# Tuning a nanobody against a Roseburia DEAD/DEAH box helicase family protein

Target, possibly a single domain of the helicase: MTRAGTGKTYASAFAMRELGFRRVLFLVHRGQLARQTRKSYEKVFANTVSMGLVGAGYHEYEADYVFATVQTLNRDEHLLQYAKDAFDCIVLDDERVIIRTKLEKPSKIKGLALI

Starting nanobody (VHH): EVQLVESGGGLVQAGGSLRLSCAASGFSVSTAGMYWYRQAPGKEREWVAAIGSGGLLLYADSVKGRFTISRDNSKNTVYLQMNSLKPEDTAVYYCNVMRYDSDGRHHDYWGQGTQVTVSS

Predicted structure:
Amino acid sequence: MTRAGTGKTYASAFAMRELGFRRVLFLVHRGQLARQTRKSYEKVFANTVSMGLVGAGYHEYEADYVFATVQTLNRDEHLLQYAKDAFDCIVLDDERVIIRTKLEKPSKIKGLALI
Amino acid sequence: EVQLVESGGGLVQAGGSLRLSCAASGFSVSTAGMYWYRQAPGKEREWVAAIGSGGLLLYADSVKGRFTISRDNSKNTVYLQMNSLKPEDTAVYYCNVMRYDSDGRHHDYWGQGTQVTVSS
Repeated sequence: MTRAGTGKTYASAFAMRELGFRRVLFLVHRGQLARQTRKSYEKVFANTVSMGLVGAGYHEYEADYVFATVQTLNRDEHLLQYAKDAFDCIVLDDERVIIRTKLEKPSKIKGLALI
Repeated sequence: EVQLVESGGGLVQAGGSLRLSCAASGFSVSTAGMYWYRQAPGKEREWVAAIGSGGLLLYADSVKGRFTISRDNSKNTVYLQMNSLKPEDTAVYYCNVMRYDSDGRHHDYWGQGTQVTVSS
């Protein structure tokens, strides 16, 4: 059994680096995965963009790459911190990307498979 | 100065093919993620395909298997090969790149677009 997020997270980080988006929102279903994903991305990007967490006591809204749970961003107190066009790309569970869409509650979002 | 110029659009019958070109200047296409978008009359602009700086390829579900994005670094040009065209593919097609200025603010650069019309 592969560990959650290990291979997929690095593959998604390399893909995001190739795509060159500046402001990216990462939505995962669990806070531990959000923290793990942030750590993996930090290794790949080597401080070329800022990384931040939102939710569970973190309020790093202005980071270039923001990691949060779906549950966190479904709450208005966090969602309304952002303009609807704040992000160039939204990544769902390291599997799907949504390019150039308006930010809305995560339960309404459809995405494309990240290859 | 960054500039993108699309070409290759035209009128084609359903089932036909076209190849669009996006000639870039002011940067190297090998160093940037490059994108194709399209906009049909009365609709919002939608993403079609992307090629990453390292060769990553992504496609919208509506074009997957029919369209191929590629680039030729020696000509600093990105292509969109469109096969099995459908009337639903009728739109103005735009090439796009995001670049960052010295202040860290990103800028989108767009070409003027090239019209693709697919008749039934």

The site includes the target's helical residues A15, E18 and L19, the following loop from G20 to R22, and a neighboring patch around I99, R100 and L112. Numbering is sequential along each chain, not by an antibody scheme.

At the start, the binder's CDR2 hydrogen-bonds to target E18 and rests against L19, which also meets Y35 of CDR1. CDR3 reaches target G20 to R22 and R100, while framework residues Y37 and W47 cover the neighboring patch.

All structures and binding effects here are model predictions, not experimental findings. Each mutant is built on and compared with the incumbent, the best design so far. Changes always refer to the binder.

## CDR2 and the target helix

S53R, in CDR2, gives a much lower predicted affinity. The binder's S53 hydrogen-bonds to the backbone of target E18 through both its main chain and its hydroxyl. With arginine, the model finds no reliable placement for the binder. A positive charge near a glutamate may look attractive, but the swap gives up a small polar group that seems to suit this loop.

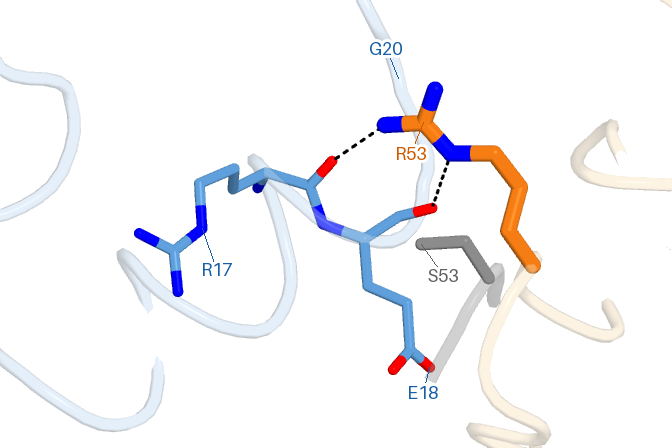
S53R near target R17, E18 and G20, with the old side chain in gray, the new one in orange and target residues in blue. Throughout, dashed lines are the polar contacts of just the one model drawn; the discussion ignores those that don't recur across predictions.

L58H, also in CDR2, is strongly disfavored by the calculation. The leucine lies against target L19 and I115, and the histidine mutant has no dependable binding mode. A polar ring is probably a poor partner for those aliphatic side chains.

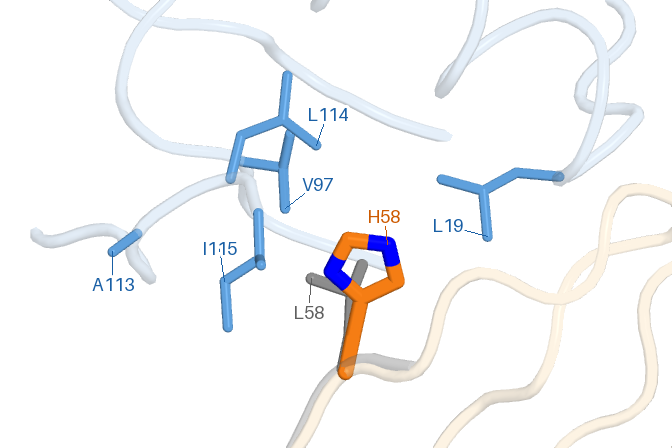
L58H overlaid on the earlier pose, with target L19, V97 and I115.

## CDR3, CDR2 and the surface from E18 to R100

D108E, in CDR3, is predicted to be advantageous and becomes the incumbent. Both acids form a salt bridge with target R100, but glutamate reaches one methylene farther. Elsewhere in the loop, binder H106 comes to rest against target R22, while binder Y100 loses that contact and its hydrogen bonds to the G20 and R22 backbone. The extra reach may let CDR3 settle differently, though the contacts do not show why the trade pays.

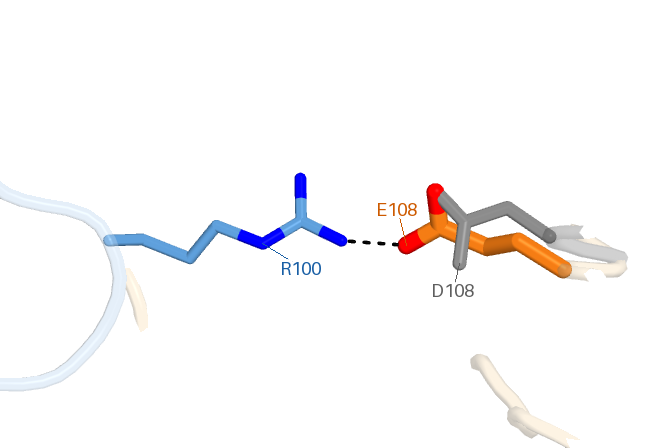
D108E and target R100, with the old binder overlaid on the new pose.

With S53G, the nanobody is far less likely to bind, by the model. The serine makes a main-chain hydrogen bond with target E18, which glycine could keep in principle, yet no convincing complex emerges. Since both enlarging and removing the side chain hurt, serine may be supporting the shape of the loop.

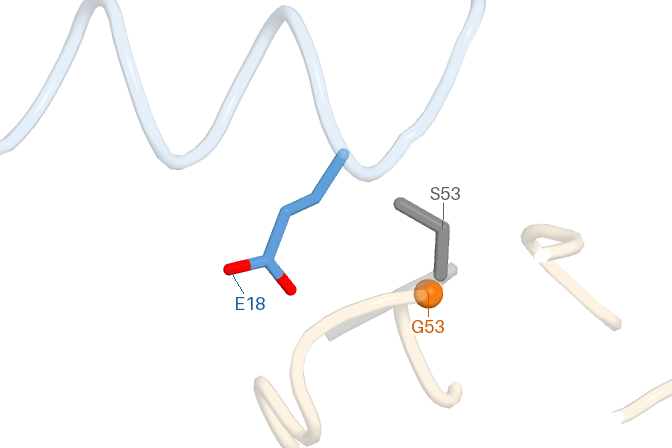
S53G beside target E18.

Y100W, in CDR3, raises predicted affinity and is carried forward. In the incumbent, the tyrosine only grazes target T48. Tryptophan sits against target G20, R22, V49 and D64 and hydrogen-bonds to the F21 backbone, while binder H106 gains a hydrogen bond to the R22 backbone. The larger ring system, with its NH donor, appears to fill space that tyrosine leaves unused.

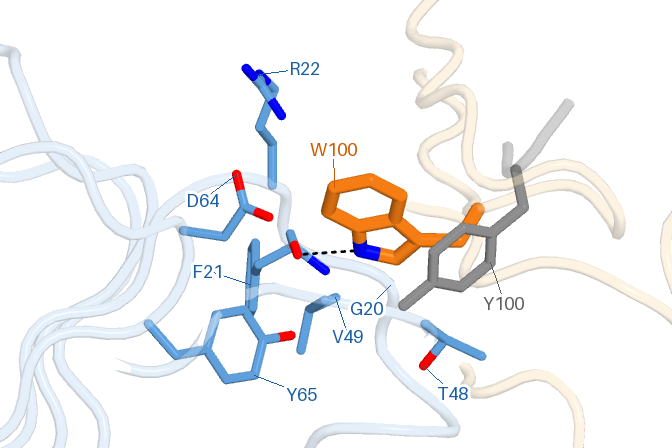
Y100W among target G20, F21, R22, T48, V49 and D64.

## CDR1 and CDR2 around E18 and L19

The CDR2 combination G52S, S53R and L56Y is expected to be a much weaker binder. In the incumbent, G52 skims target E18 and L19, S53 bonds to E18, and L56 lies against A15 and L19 while its backbone also bonds to E18. The mutant cannot be placed with confidence. S53R is already damaging alone, so this says little about the other two changes.

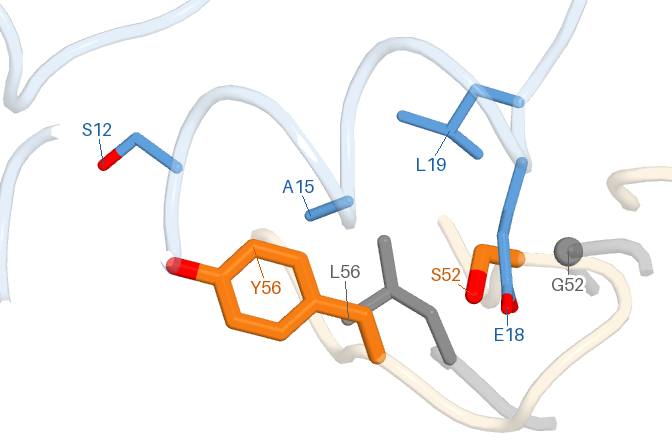
L56Y and G52S near target A15, E18 and L19.

G52N on its own sharply lowers predicted affinity. The glycine makes only light contact with target E18 and L19, but asparagine leaves the model without a settled pose. There may be no room for its side chain, or the loop may need a backbone conformation that favors glycine.

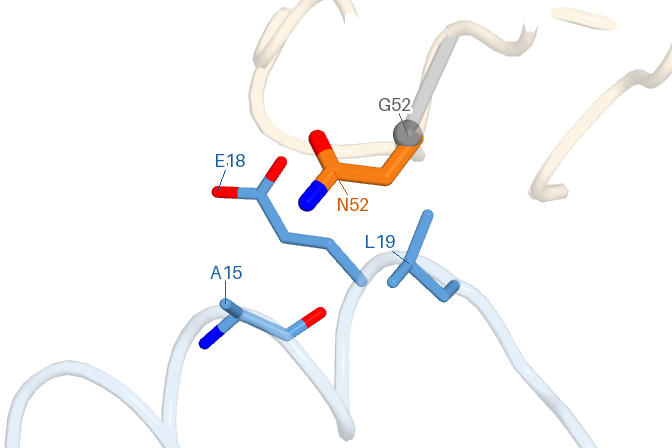
G52N overlaid on the earlier pose, with target A15, E18 and L19.

The calculation heavily disfavors A32N, G52H and S53N together. Binder A32, in CDR1, is just within reach of target E18, near G52 and the hydrogen-bonding S53. No reliable complex remains. All three replacements add bulk near that glutamate, so crowding is plausible, but none can be singled out.

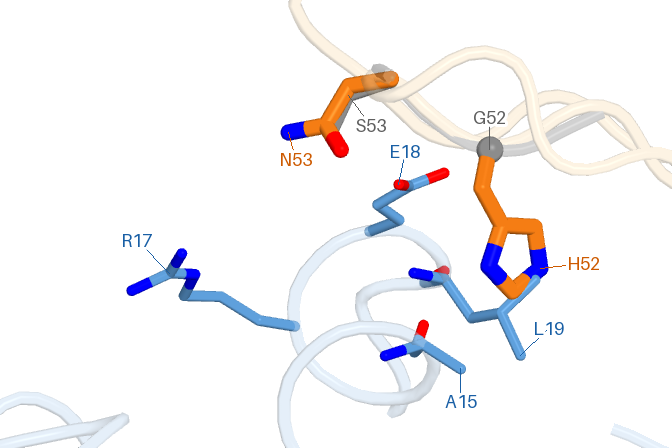
G52H and S53N overlaid on the earlier pose, with target A15, R17, E18 and L19.

Combining Y35P, G52R and L58F is predicted to be severely damaging. The binder's Y35 hydrogen-bonds to the backbone of target L19 and leans on L19 and F21, with G52 and L58 also bordering L19. The mutant's placement is uncertain. Proline removes the ring and hydroxyl and could distort the strand, although either of the other changes might also account for the loss.

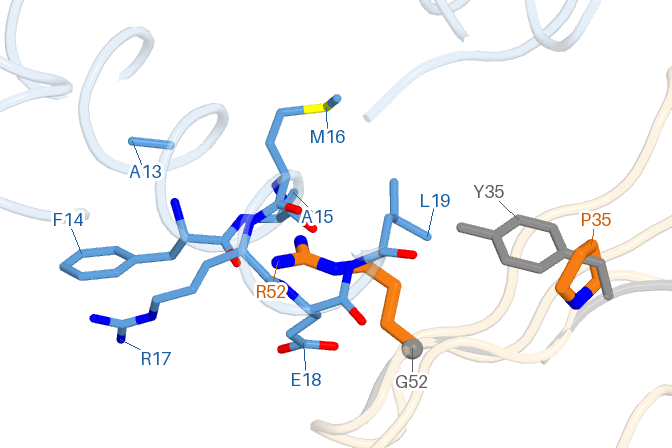
Y35P and G52R overlaid on the earlier pose, with target A15, E18 and L19.

A50Y, at the start of CDR2, makes binding much less likely, by the model. Alanine only brushes target L19, and tyrosine yields no trustworthy pose. A light contact does not necessarily mean spare room: the aromatic ring probably collides with the helix or with neighboring binder residues.

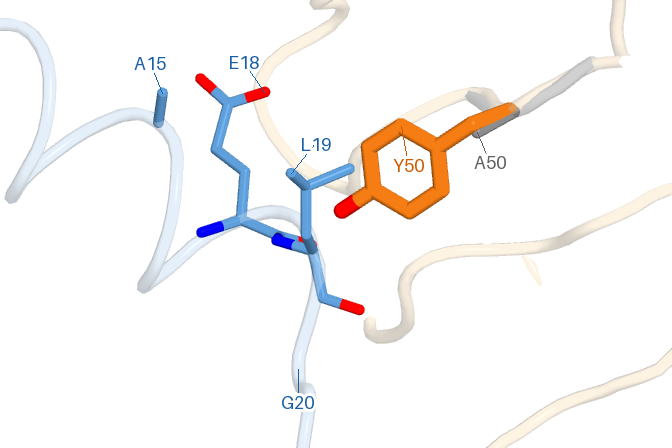
A50Y overlaid on the earlier pose, with target A15, E18, L19 and G20.

Predicted affinity falls steeply with L58K. The leucine's contact with target L19 gives way to a complex the model cannot resolve. Lysine has a hydrocarbon stem but a charged tip, and together with the histidine result this suggests that position 58 prefers a nonpolar side chain.

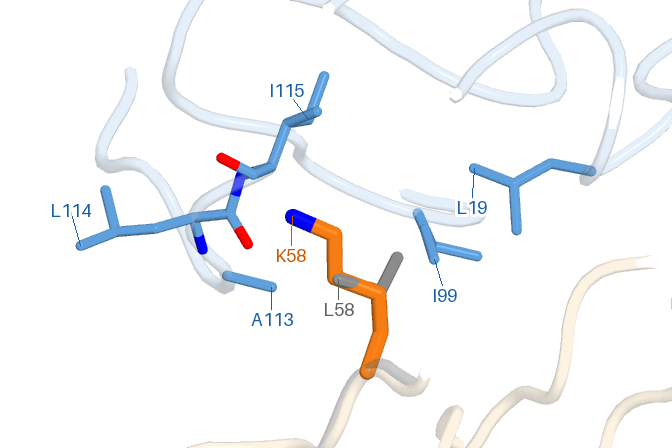
L58K overlaid on the earlier pose, with target L19, I99 and I115.

A mutant carrying S53R, L58G and M98E is expected to bind far more weakly. It replaces the serine at target E18, strips away the side chain facing L19, and puts an acid where CDR3's methionine meets F21. No credible pose results. Losing nonpolar contact could contribute, but S53R may be explanation enough.

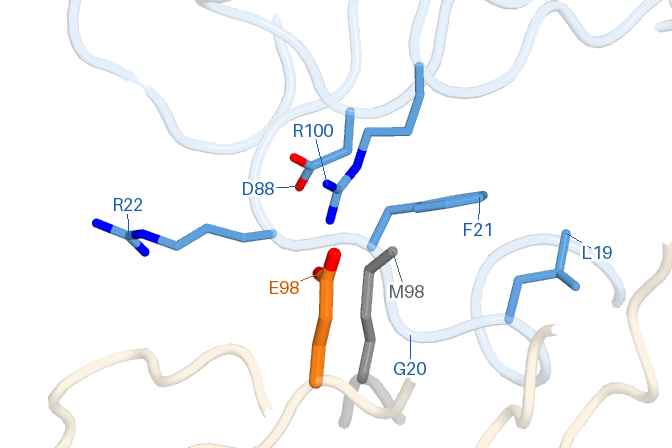
M98E overlaid on the earlier pose, with target F21, R22, D88 and R100.

S53L is also strongly disfavored by the calculation. Where serine supplies a main-chain hydrogen bond to target E18, leucine leaves the binding mode undefined. Arginine, glycine and leucine have now each been damaging alone, which points to a need for serine's particular mix of small size and polarity.

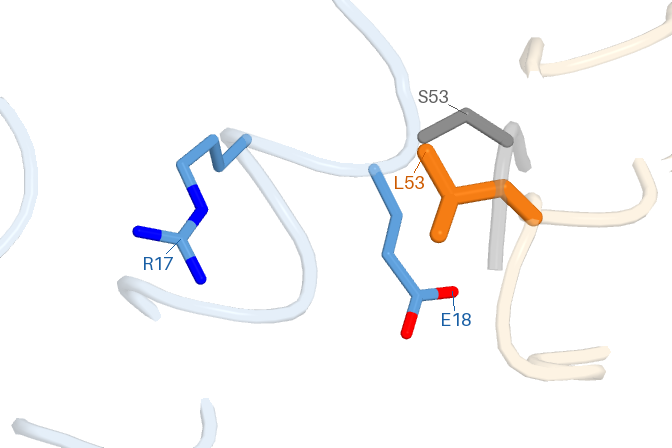
S53L near target R17 and E18.

## CDR3 along G20 to R22, and its neighbors

With S28T, M98L and R99W, predicted affinity is higher, and this mutant takes over as the incumbent. Binder position 28, in CDR1, has no lasting target contact before or after, and position 99 only skims target G20 as either residue. L98 keeps methionine's contact with target F21 and adds G20, while framework Y37 gains a hydrogen bond to target R100. A snugger fit for the branched leucine is a reasonable guess, but the changes are not tested separately.

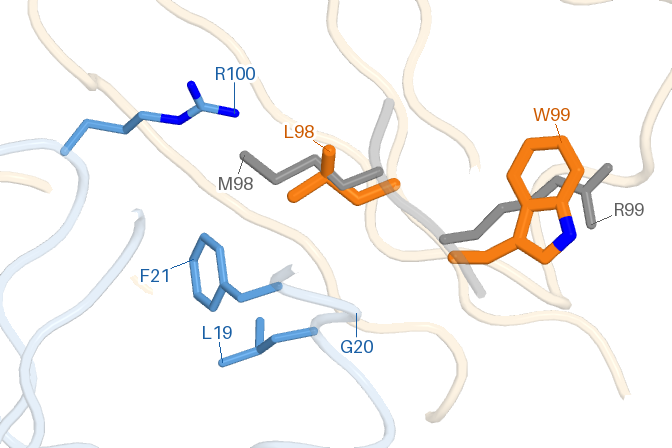
M98L and R99W near target L19, G20, F21 and R100.

L98Y, G104R and E108Q, all in CDR3, are together predicted to be very damaging. Y98 touches target F21, D88 and R100 but gives up G20. R104, replacing a glycine that grazes target T48, forms a salt bridge with D64 but sits near the like-charged R22. Q108 loses the salt bridge to R100 and keeps only a faint contact.

Binder E44 also gains contact with target K102, and S53 regains its extra hydrogen bond to the E18 backbone. Charge repulsion and the lost R100 pairing may outweigh these additions, though the blame cannot be divided.

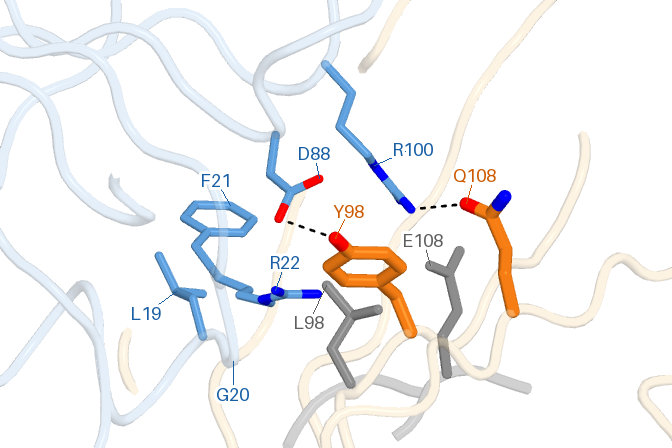
L98Y and E108Q near target G20, F21, D88 and R100.

The model rates G33Y, L58Y and W100N as far less likely to bind. Binder G33, in CDR1, lies lightly against target E18 and L19, L58 meets L19, and W100 spans G20 to R22, V49 and D64. The mutant has no well-defined pose. Crowding at the helix and loss of the tryptophan's surface are both possible causes.

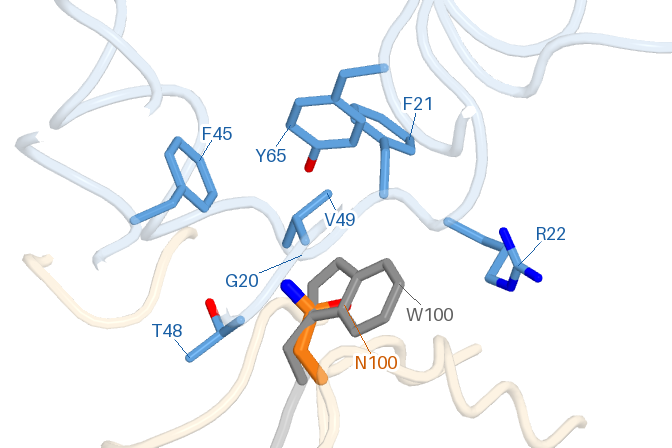
W100N overlaid on the earlier pose, with target G20, F21, R22 and V49.

For G52D, S53V and W100V, predicted affinity is much lower. These changes disturb both the CDR2 loop at target E18 and the tryptophan beside R22, and the model cannot settle on a complex. An acid placed near E18 may add repulsion, but that effect is not isolated.

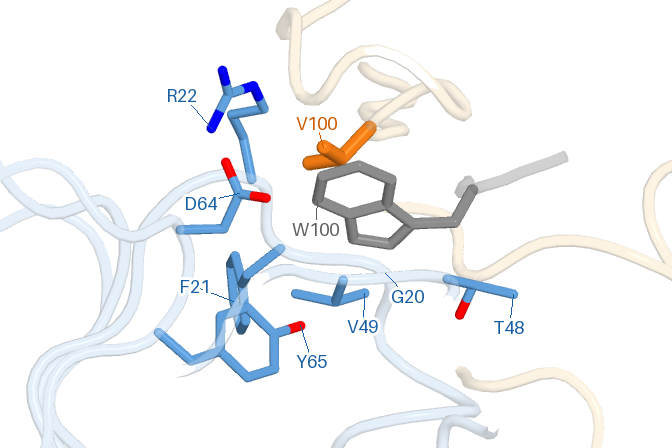
W100V overlaid on the earlier pose, with target G20, R22, V49 and D64.

W100V alone is expected to be a far weaker binder. Valine only grazes target G20, giving up tryptophan's contacts with R22, V49 and D64 and its hydrogen bond to the F21 backbone. The hydrogen bonds from binder Y37 to target R100 and from binder H106 to the R22 backbone also disappear. Being hydrophobic seems insufficient here without the indole's reach and donor group.

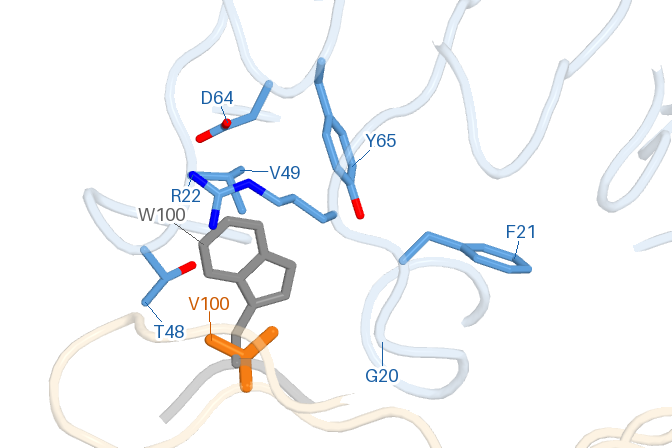
W100V among target G20, F21, R22, V49 and D64.

Y35L, H106F and E108I together are strongly disfavored by the calculation. In the incumbent, Y35 hydrogen-bonds to the backbone of target L19, H106 to that of G20 and R22, and E108 pairs with target R100. The nonpolar replacements cannot make those side-chain bonds, and no reliable pose survives. Lost polar anchoring is the likely cause, with individual contributions unknown.

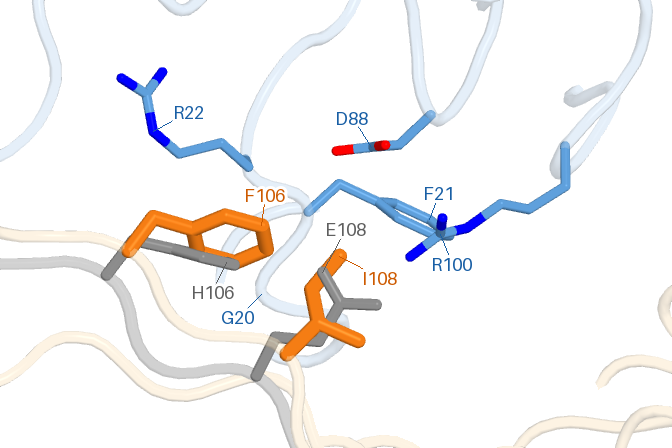
H106F and E108I overlaid on the earlier pose, with target G20, R22 and R100.

## What this target wants from a binder

The best design overall carries S28T, M98L, R99W, Y100W and D108E. Its predicted affinity is much higher than that of the start, and its interface is modelled with confidence.

Final sequence: EVQLVESGGGLVQAGGSLRLSCAASGFTVSTAGMYWYRQAPGKEREWVAAIGSGGLLLYADSVKGRFTISRDNSKNTVYLQMNSLKPEDTAVYYCNVLWWDSDGRHHEYWGQGTQVTVSS

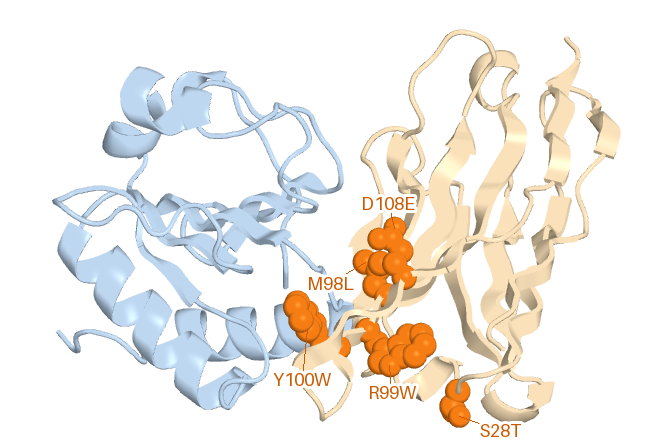
The final complex, with the target in pale blue, the binder in pale orange and side chains that differ from the start as orange spheres.

At the target helix, the predictions favor a compact CDR2: alanine at binder position 50, glycine at 52 and serine at 53, with the backbone of 53 to 56 hydrogen-bonding to target E18. Target L19 is covered by the binder's nonpolar L56 and L58 and by Y35, which also bonds to its backbone.

Along target G20 to R22, they favor tryptophan at binder position 100, supported by the hydrogen-bonding H106 and by leucine at 98 against target F21. Target R100 is best matched by glutamate at 108, with help from Y37. In the framework, W47 covers target I99 and L112, and E44 pairs with K102. Of these, positions 35, 56, 98 and 106 are changed only in combination, and the three framework contacts are never varied.

The predictions argue against adding bulk at 50 or 52, replacing S53, putting polar groups at 58 or shrinking W100. More tentatively, they also disfavor removing the acid at 108 or placing a positive charge beside target R22.